# Mutating a minibinder against a UPF0033 domain-containing protein

The surface covered by this binder consisted of a loop and the helix following it, with hydrophobic side chains near their junction and basic ones farther along. It belonged to a UPF0033 domain-containing protein from Alcanivoracaceae, and the 92-residue minibinder met it with its second and third helices.

Target sequence: MNEVIRMTKHQMSEHKVDLHVDASTLQCPLPLLKTRQALRQLRAGQLLEVIATDTGSANDIPAYLRQSCHALVRMGESKGCYYFVIRCGTQEP

Starting binder sequence: SNHERLARRARRGVRKFNRFAARLKAQADATKDGKKKKAFLQQAAIFIQDFTEAVDDLLREPRFAKMRRELTKTFDAVMAEFQEKMKEIDRQ

A model of the two together, with the target as the first chain:
Amino acid sequence: MNEVIRMTKHQMSEHKVDLHVDASTLQCPLPLLKTRQALRQLRAGQLLEVIATDTGSANDIPAYLRQSCHALVRMGESKGCYYFVIRCGTQEP
Amino acid sequence: SNHERLARRARRGVRKFNRFAARLKAQADATKDGKKKKAFLQQAAIFIQDFTEAVDDLLREPRFAKMRRELTKTFDAVMAEFQEKMKEIDRQ
């Protein structure tokens, strides 16, 4: 079948992500709300990965992040599955 | 005693959140039109998240860690229930 270099993806994912949120079973607006909740649990600099399949979330999550102190590091889509890697921003005064 | 005053505010905030979530749930259950009910659930979820964040701000100090975990559990349970209600509407 196909040769996929699994180690490259594993190394990148394993070293960078501090929290994973699987929102793939959730309807709008829940993937966004789970993302907001998760970011409140993290410290600045930590990474959050969110997986969603809801098409509304493909727009809602990036839009929320543009208005926030958090940064969208990477975004991807494959076969109706959306993923987001988000760096938690400074939330302290 | 600031320590006691902050603890009372934290407990009061959690109680208000629980009552608010219960009221929204009851209103959703009373709504018979599926489209209106789903729209209400979507909006209610946003309100509950906003309220959760306000209460979570009261619980920032390490001494409130247990209450903060319980708030998170309650929020997760409410969202799971709203998701299930929305799925049920879609099946009808």

All structures, and all gains or losses in binding, were computed rather than measured. Each variant was built on and compared with the baseline, the best design up to that point. Mutations always refer to the binder.

1. Leu59Ala changed a helix 2 residue with no steady target contact. Gln83Asn shortened a helix 3 residue that hydrogen-bonded to the backbone of target Thr25 and Gln27 and lay against Leu26 and Leu30. With these mutations, the binder was predicted to bind far less readily. No reliable complex emerged; losing the leucine may have weakened the binder's own packing.

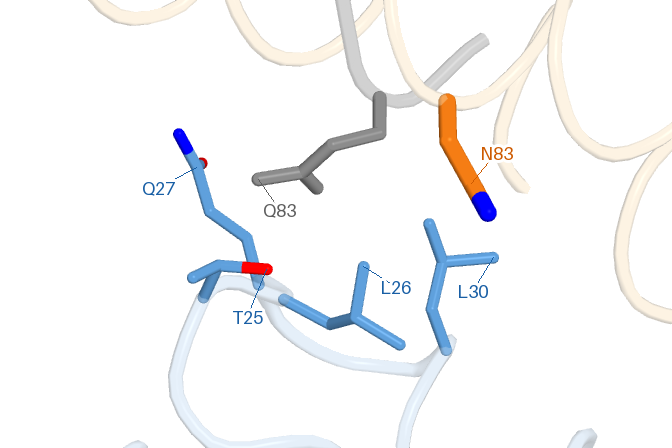
Gln83Asn overlaid on the baseline pose near target Thr25, Leu26, Gln27 and Leu30, with the old side chain gray, the new one orange and target residues blue. In every panel, a dashed line is a polar contact in that particular model; the text goes by what most predictions agree on, which may be fewer bonds.

2. Gln49Glu altered a helix 2 residue resting on target Leu33 and Arg36, while Gln83Glu altered the contact with the target loop. Carrying both, the binder was expected to attach far less firmly. Its placement was uncertain. Glutamate lacks the amide's hydrogen-bond donor, and its charge may have been costly beside leucines.

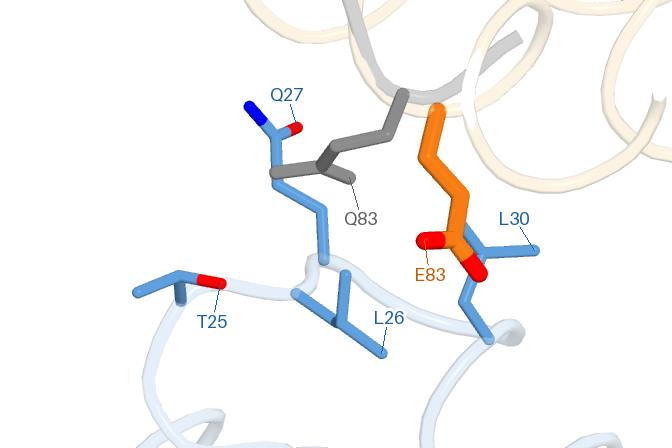
Gln83Glu overlaid on the baseline pose near target Thr25, Leu26, Gln27 and Leu30.

3. Ala45Ile enlarged a helix 2 residue that grazed target Pro29, Leu30 and Leu33. Asp56Trp replaced a salt-bridge partner of target Arg40. The variant lost much of its predicted affinity and had no dependable pose. Crowding at 45 or the missing charge at 56 could have been responsible.

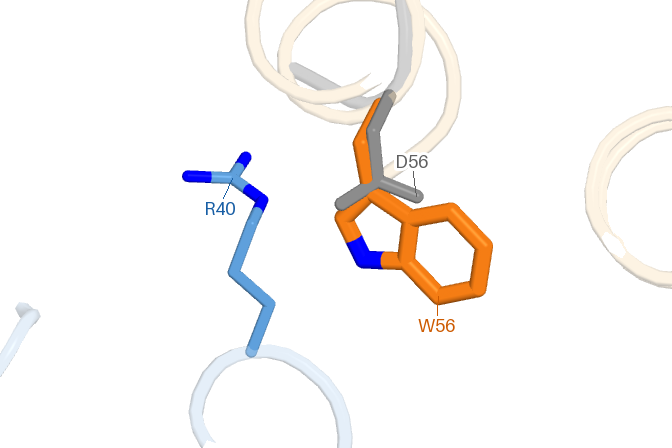
Asp56Trp overlaid on the baseline pose near target Arg40.

4. Asp50Tyr and Asp57Gln replaced helix 2 acids that formed salt bridges with target Arg36 and Arg40, respectively. The binder was now modelled as binding far less readily. No clear arrangement was found, plausibly because neutral residues complemented the arginines poorly.

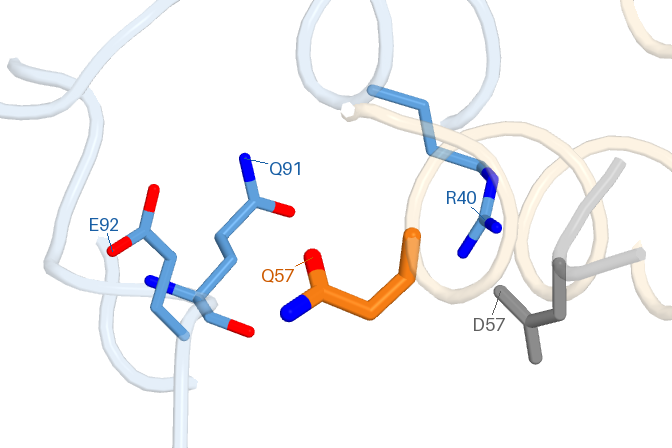
Asp57Gln overlaid on the baseline pose near target Arg40, Gln91 and Glu92.

5. Glu53Asp shortened a helix 2 residue that paired with target Arg36 and lay against Arg40, and Gln83Arg changed the loop contact. Carrying these, the binder was predicted to hold far less firmly. The complex was unresolved. A long, charged arginine may have fitted badly against the loop, though its effect was not isolated.

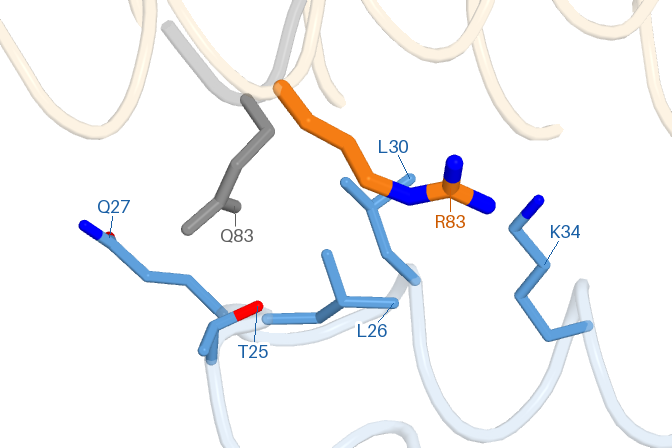
Gln83Arg overlaid on the baseline pose near target Thr25, Leu26, Gln27, Leu30 and Lys34.

6. Lys38Arg changed a helix 2 residue hydrogen-bonded to target Gln27, and Phe75His a helix 3 ring resting on target Gln37. The variant's computed affinity fell sharply, with no trustworthy pose. Histidine, smaller and more polar than phenylalanine, may have packed less well.

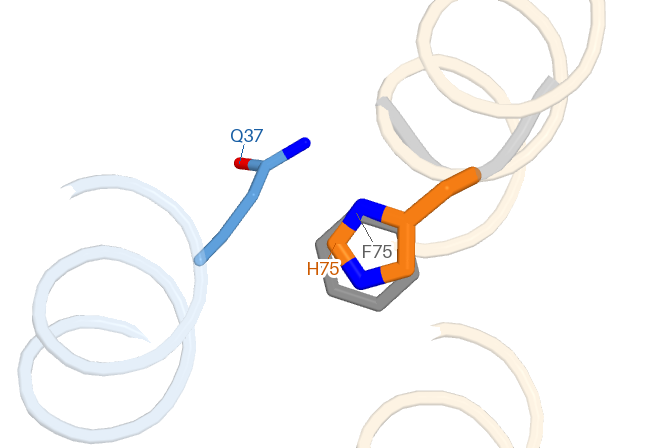
Phe75His overlaid on the baseline pose near target Gln37.

7. Asp50Gln replaced a partner of target Arg36, while Arg68Trp replaced a helix 3 residue hydrogen-bonded to the backbone of target Arg40. So altered, the binder was expected to bind far less readily and could not be placed reliably. As in variant 4, neutralizing position 50 was a possible cause.

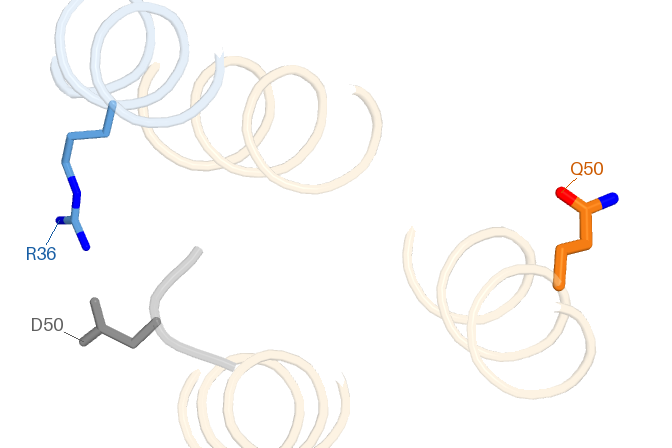
Asp50Gln overlaid on the baseline pose near target Arg36.

8. Gln42Arg changed a helix 2 residue that hydrogen-bonded to the backbone of target Cys28 and touched Pro29. Ala45Ser changed the nearby alanine at the edge of that patch. Carrying both, the binder was predicted to attach less firmly. Both new residues met target Pro29, but the Cys28 bond vanished. Binder Gln83 also lost its bond to target Thr25, and binder Met86 its packing. New bonds from binder Gln49 and Lys87 to the target backbone apparently did not compensate.

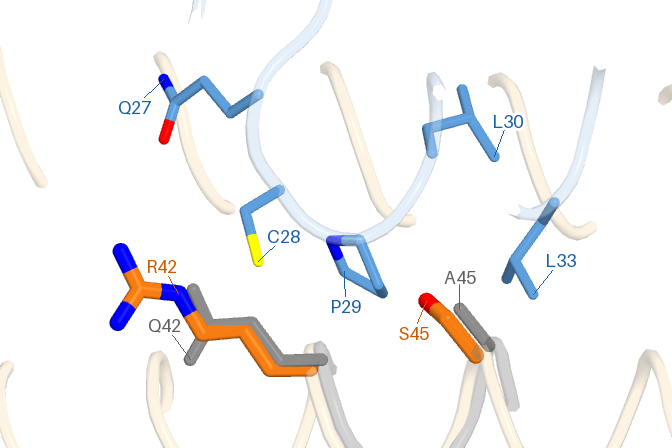
Gln42Arg and Ala45Ser near target Gln27, Cys28, Pro29, Leu30 and Leu33.

9. Ala45Ile and Gln83Tyr enlarged residues facing target Pro29 and the Thr25–Gln27 stretch, respectively. The variant lost heavily in predicted affinity and yielded no credible complex. Either side chain may have been too bulky for this close approach.

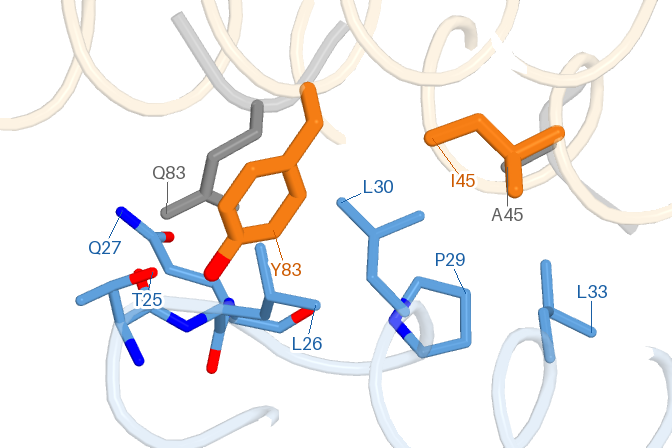
Gln83Tyr and Ala45Ile overlaid on the baseline pose near target Thr25, Leu26, Gln27, Pro29, Leu30 and Leu33.

10. Glu61Ser, in a binder loop, and Glu84Arg, in helix 3, replaced acids with no steady target contact. The binder was now computed to bind less readily. Neither new residue engaged the target, so contacts gave no explanation, although a more positive binder might suit this basic surface less well.

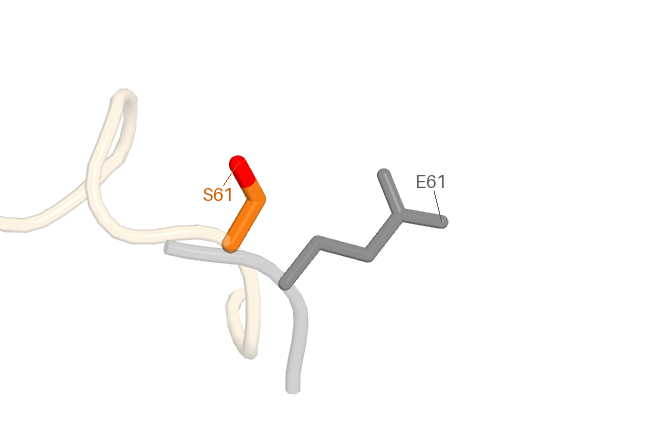
Glu61Ser, with no target residue close enough to draw.

11. Gln43Asn shortened a helix 2 residue with no steady target contact, and Gln83Asn again shortened the loop contact. Carrying these, the binder was expected to attach more firmly, and it became the baseline. Binder Asn83 kept the backbone bonds to target Thr25 and Gln27 and the packing on Leu26 and Leu30. Unchanged contacts left the gain unexplained, but the result suggested that Leu59Ala had driven the loss in variant 1.

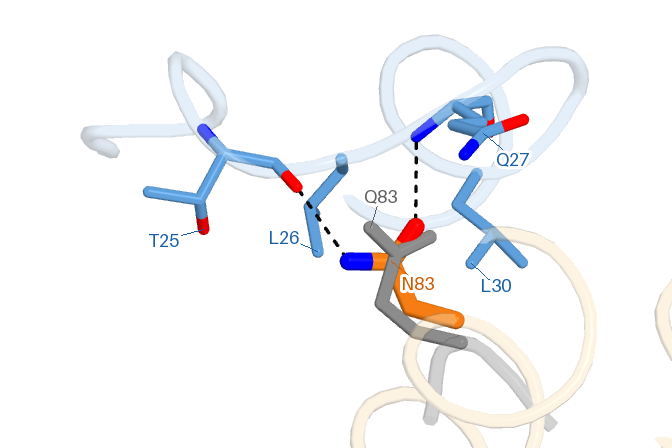
Gln83Asn near target Thr25, Leu26, Gln27 and Leu30.

12. Ile46Val trimmed a helix 2 residue lying on target Pro29 and Leu33. Arg68Gln replaced an arginine that now only brushed target Arg40. The variant roughly kept the baseline's predicted affinity and was not adopted. Binder Val46 touched only target Leu33, and binder Gln68 made no lasting contact, suggesting that the lost contacts were minor.

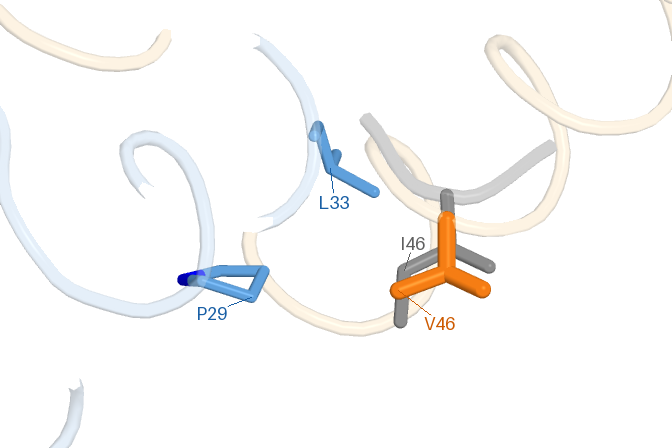
Ile46Val near target Pro29 and Leu33.

13. Leu6Glu, in helix 1, and Phe47His, in helix 2, replaced hydrophobic residues with no steady target contact. With these mutations, the binder was predicted to bind more readily, and both entered the baseline. Neither new residue engaged the target, so any effect was presumably indirect, perhaps through charge or helix packing.

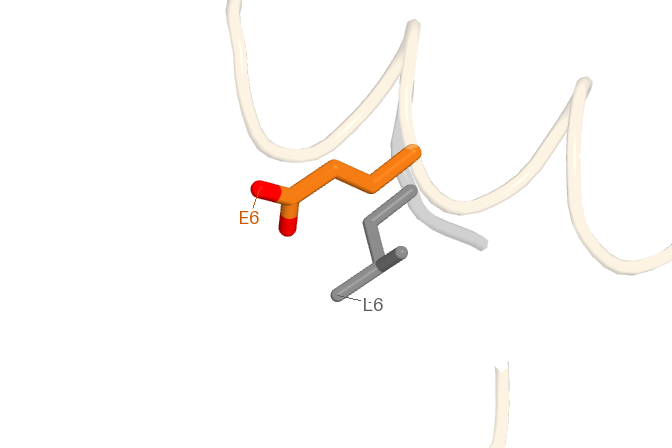
Leu6Glu, with no target residue close enough to draw.

14. Asp56Glu lengthened a partner of target Arg40, and Asp90Ile replaced a helix 3 residue hydrogen-bonded to target Gln27. Carrying both, the binder was modelled as attaching far less firmly, without a dependable pose. Isoleucine's side chain cannot hydrogen-bond, and position 56 may have needed aspartate's short reach as well as its charge.

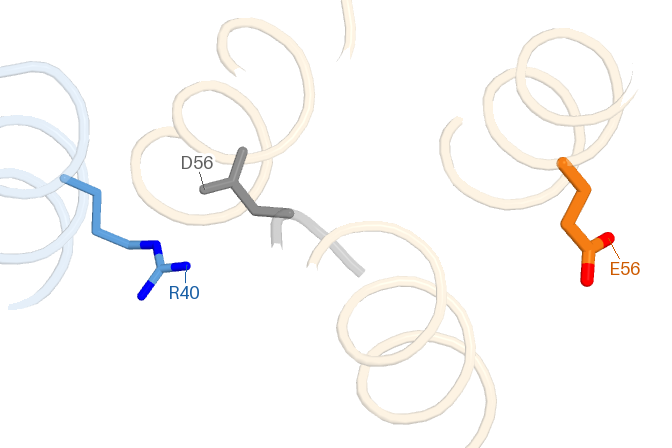
Asp56Glu overlaid on the baseline pose near target Arg40.

15. Lys38Asn changed a hydrogen-bond partner of target Gln27, and Glu53Tyr the acid between target Arg36 and Arg40. The variant's expected affinity stayed about level, and the baseline stood. Binder Asn38 lost contact, while binder Tyr53 lay on target Arg40 without a salt bridge. Binder Gln42, Phe75 and Asp76 also lost contacts, perhaps offset by binder Gln49 bonding to target Arg36 and binder Lys87 meeting target Gln27.

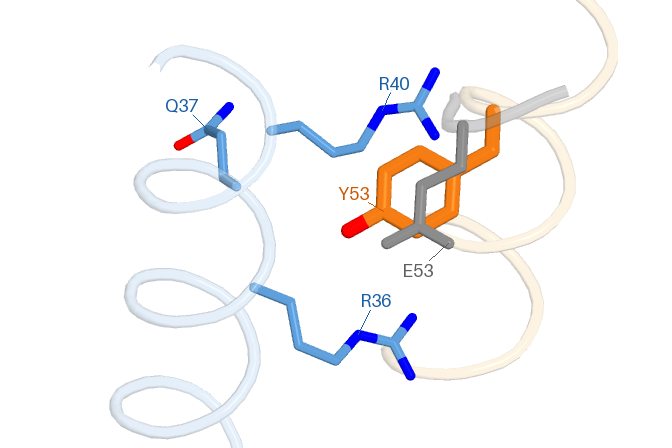
Glu53Tyr near target Arg36, Gln37 and Arg40.

16. Ile46Trp enlarged a residue resting on target Pro29, and Glu53Trp replaced the same acid as before. The binder was predicted to bind much as the baseline did, so neither mutation was kept. Binder Trp46 spread over target Pro29, Leu32, Leu33 and Arg36. Binder Trp53 lay against target Arg36 and Arg40 and hydrogen-bonded to Gln37. Broader packing may simply have balanced the lost salt bridge.

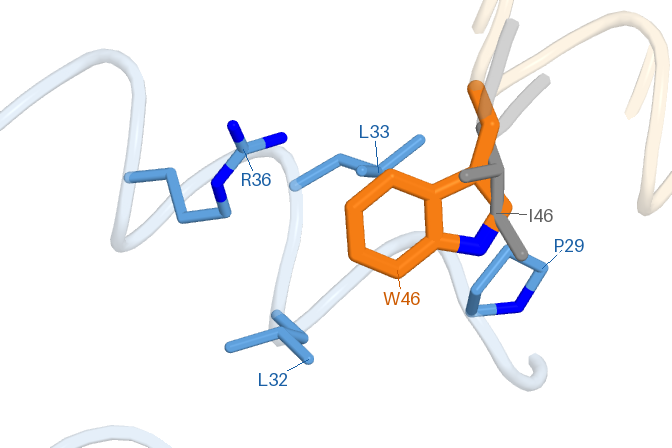
Ile46Trp near target Pro29, Leu32, Leu33 and Arg36.

17. Gln27Glu changed a residue in the binder's helix 1 with no steady target contact, and Phe75Trp enlarged the ring on target Gln37. Carrying these, the binder was expected to attach more firmly, and it became the baseline. Binder Glu27 stayed clear of the target, whereas binder Trp75 covered target Leu33, Lys34 and Gln37. Binder Gln49 gained a bond to target Gln37, and binder Met79 met target Leu33. The larger ring probably filled the interface better, though the added negative charge may also have helped.

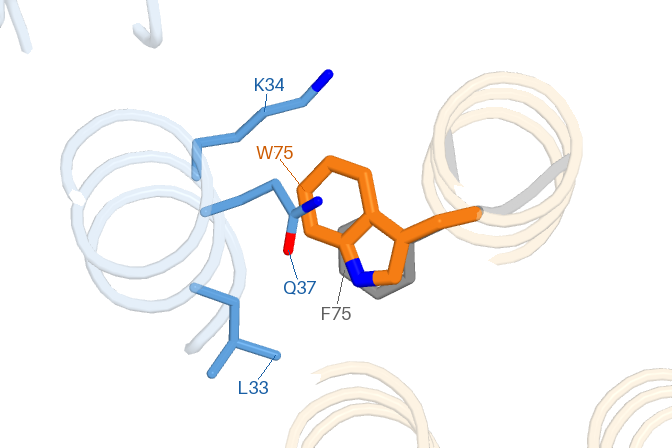
Phe75Trp near target Leu33, Lys34 and Gln37.

Variant 17 was the best design overall, with a confidently modelled interface and far better predicted binding than the start. It carried Leu6Glu, Gln27Glu, Gln43Asn, Phe47His, Phe75Trp and Gln83Asn.

Final binder sequence: SNHEREARRARRGVRKFNRFAARLKAEADATKDGKKKKAFLQNAAIHIQDFTEAVDDLLREPRFAKMRRELTKTWDAVMAEFNEKMKEIDRQ

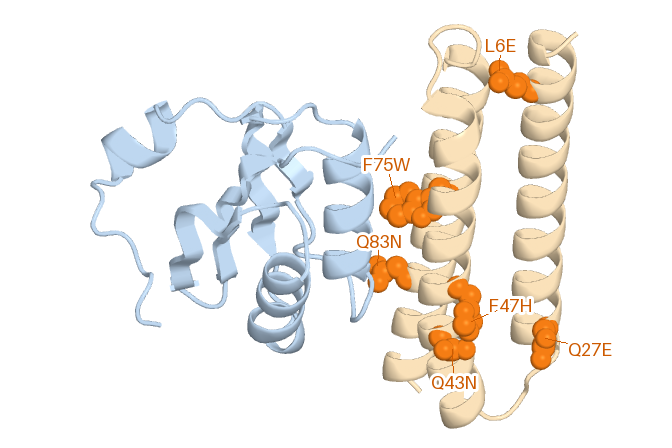
The final complex, with the target pale blue, the binder pale orange and side chains that differ from the start as orange spheres.

Because mutations came in pairs, the lessons for single positions remained inferences. At the target loop, the predictions favored neutral amides: binder Gln42 and Asn83 bonded to its backbone, with binder Asp90 reaching target Gln27. Against the target helix, they favored a large aromatic at binder position 75, supported by Gln49 and Met79 around target Leu33. Opposite target Arg36 and Arg40, they favored aspartates at binder positions 50, 56 and 57, with binder Asp76 pairing with target Lys34.

Binder position 46 tolerated small or large hydrophobic residues, and 53 tolerated aromatics, without a net gain. The predictions argued against charge or bulk at binder position 83, isoleucine at 45, trimming Leu59, a smaller polar ring at 75, and removing the acids that faced or surrounded this basic surface without something to compensate.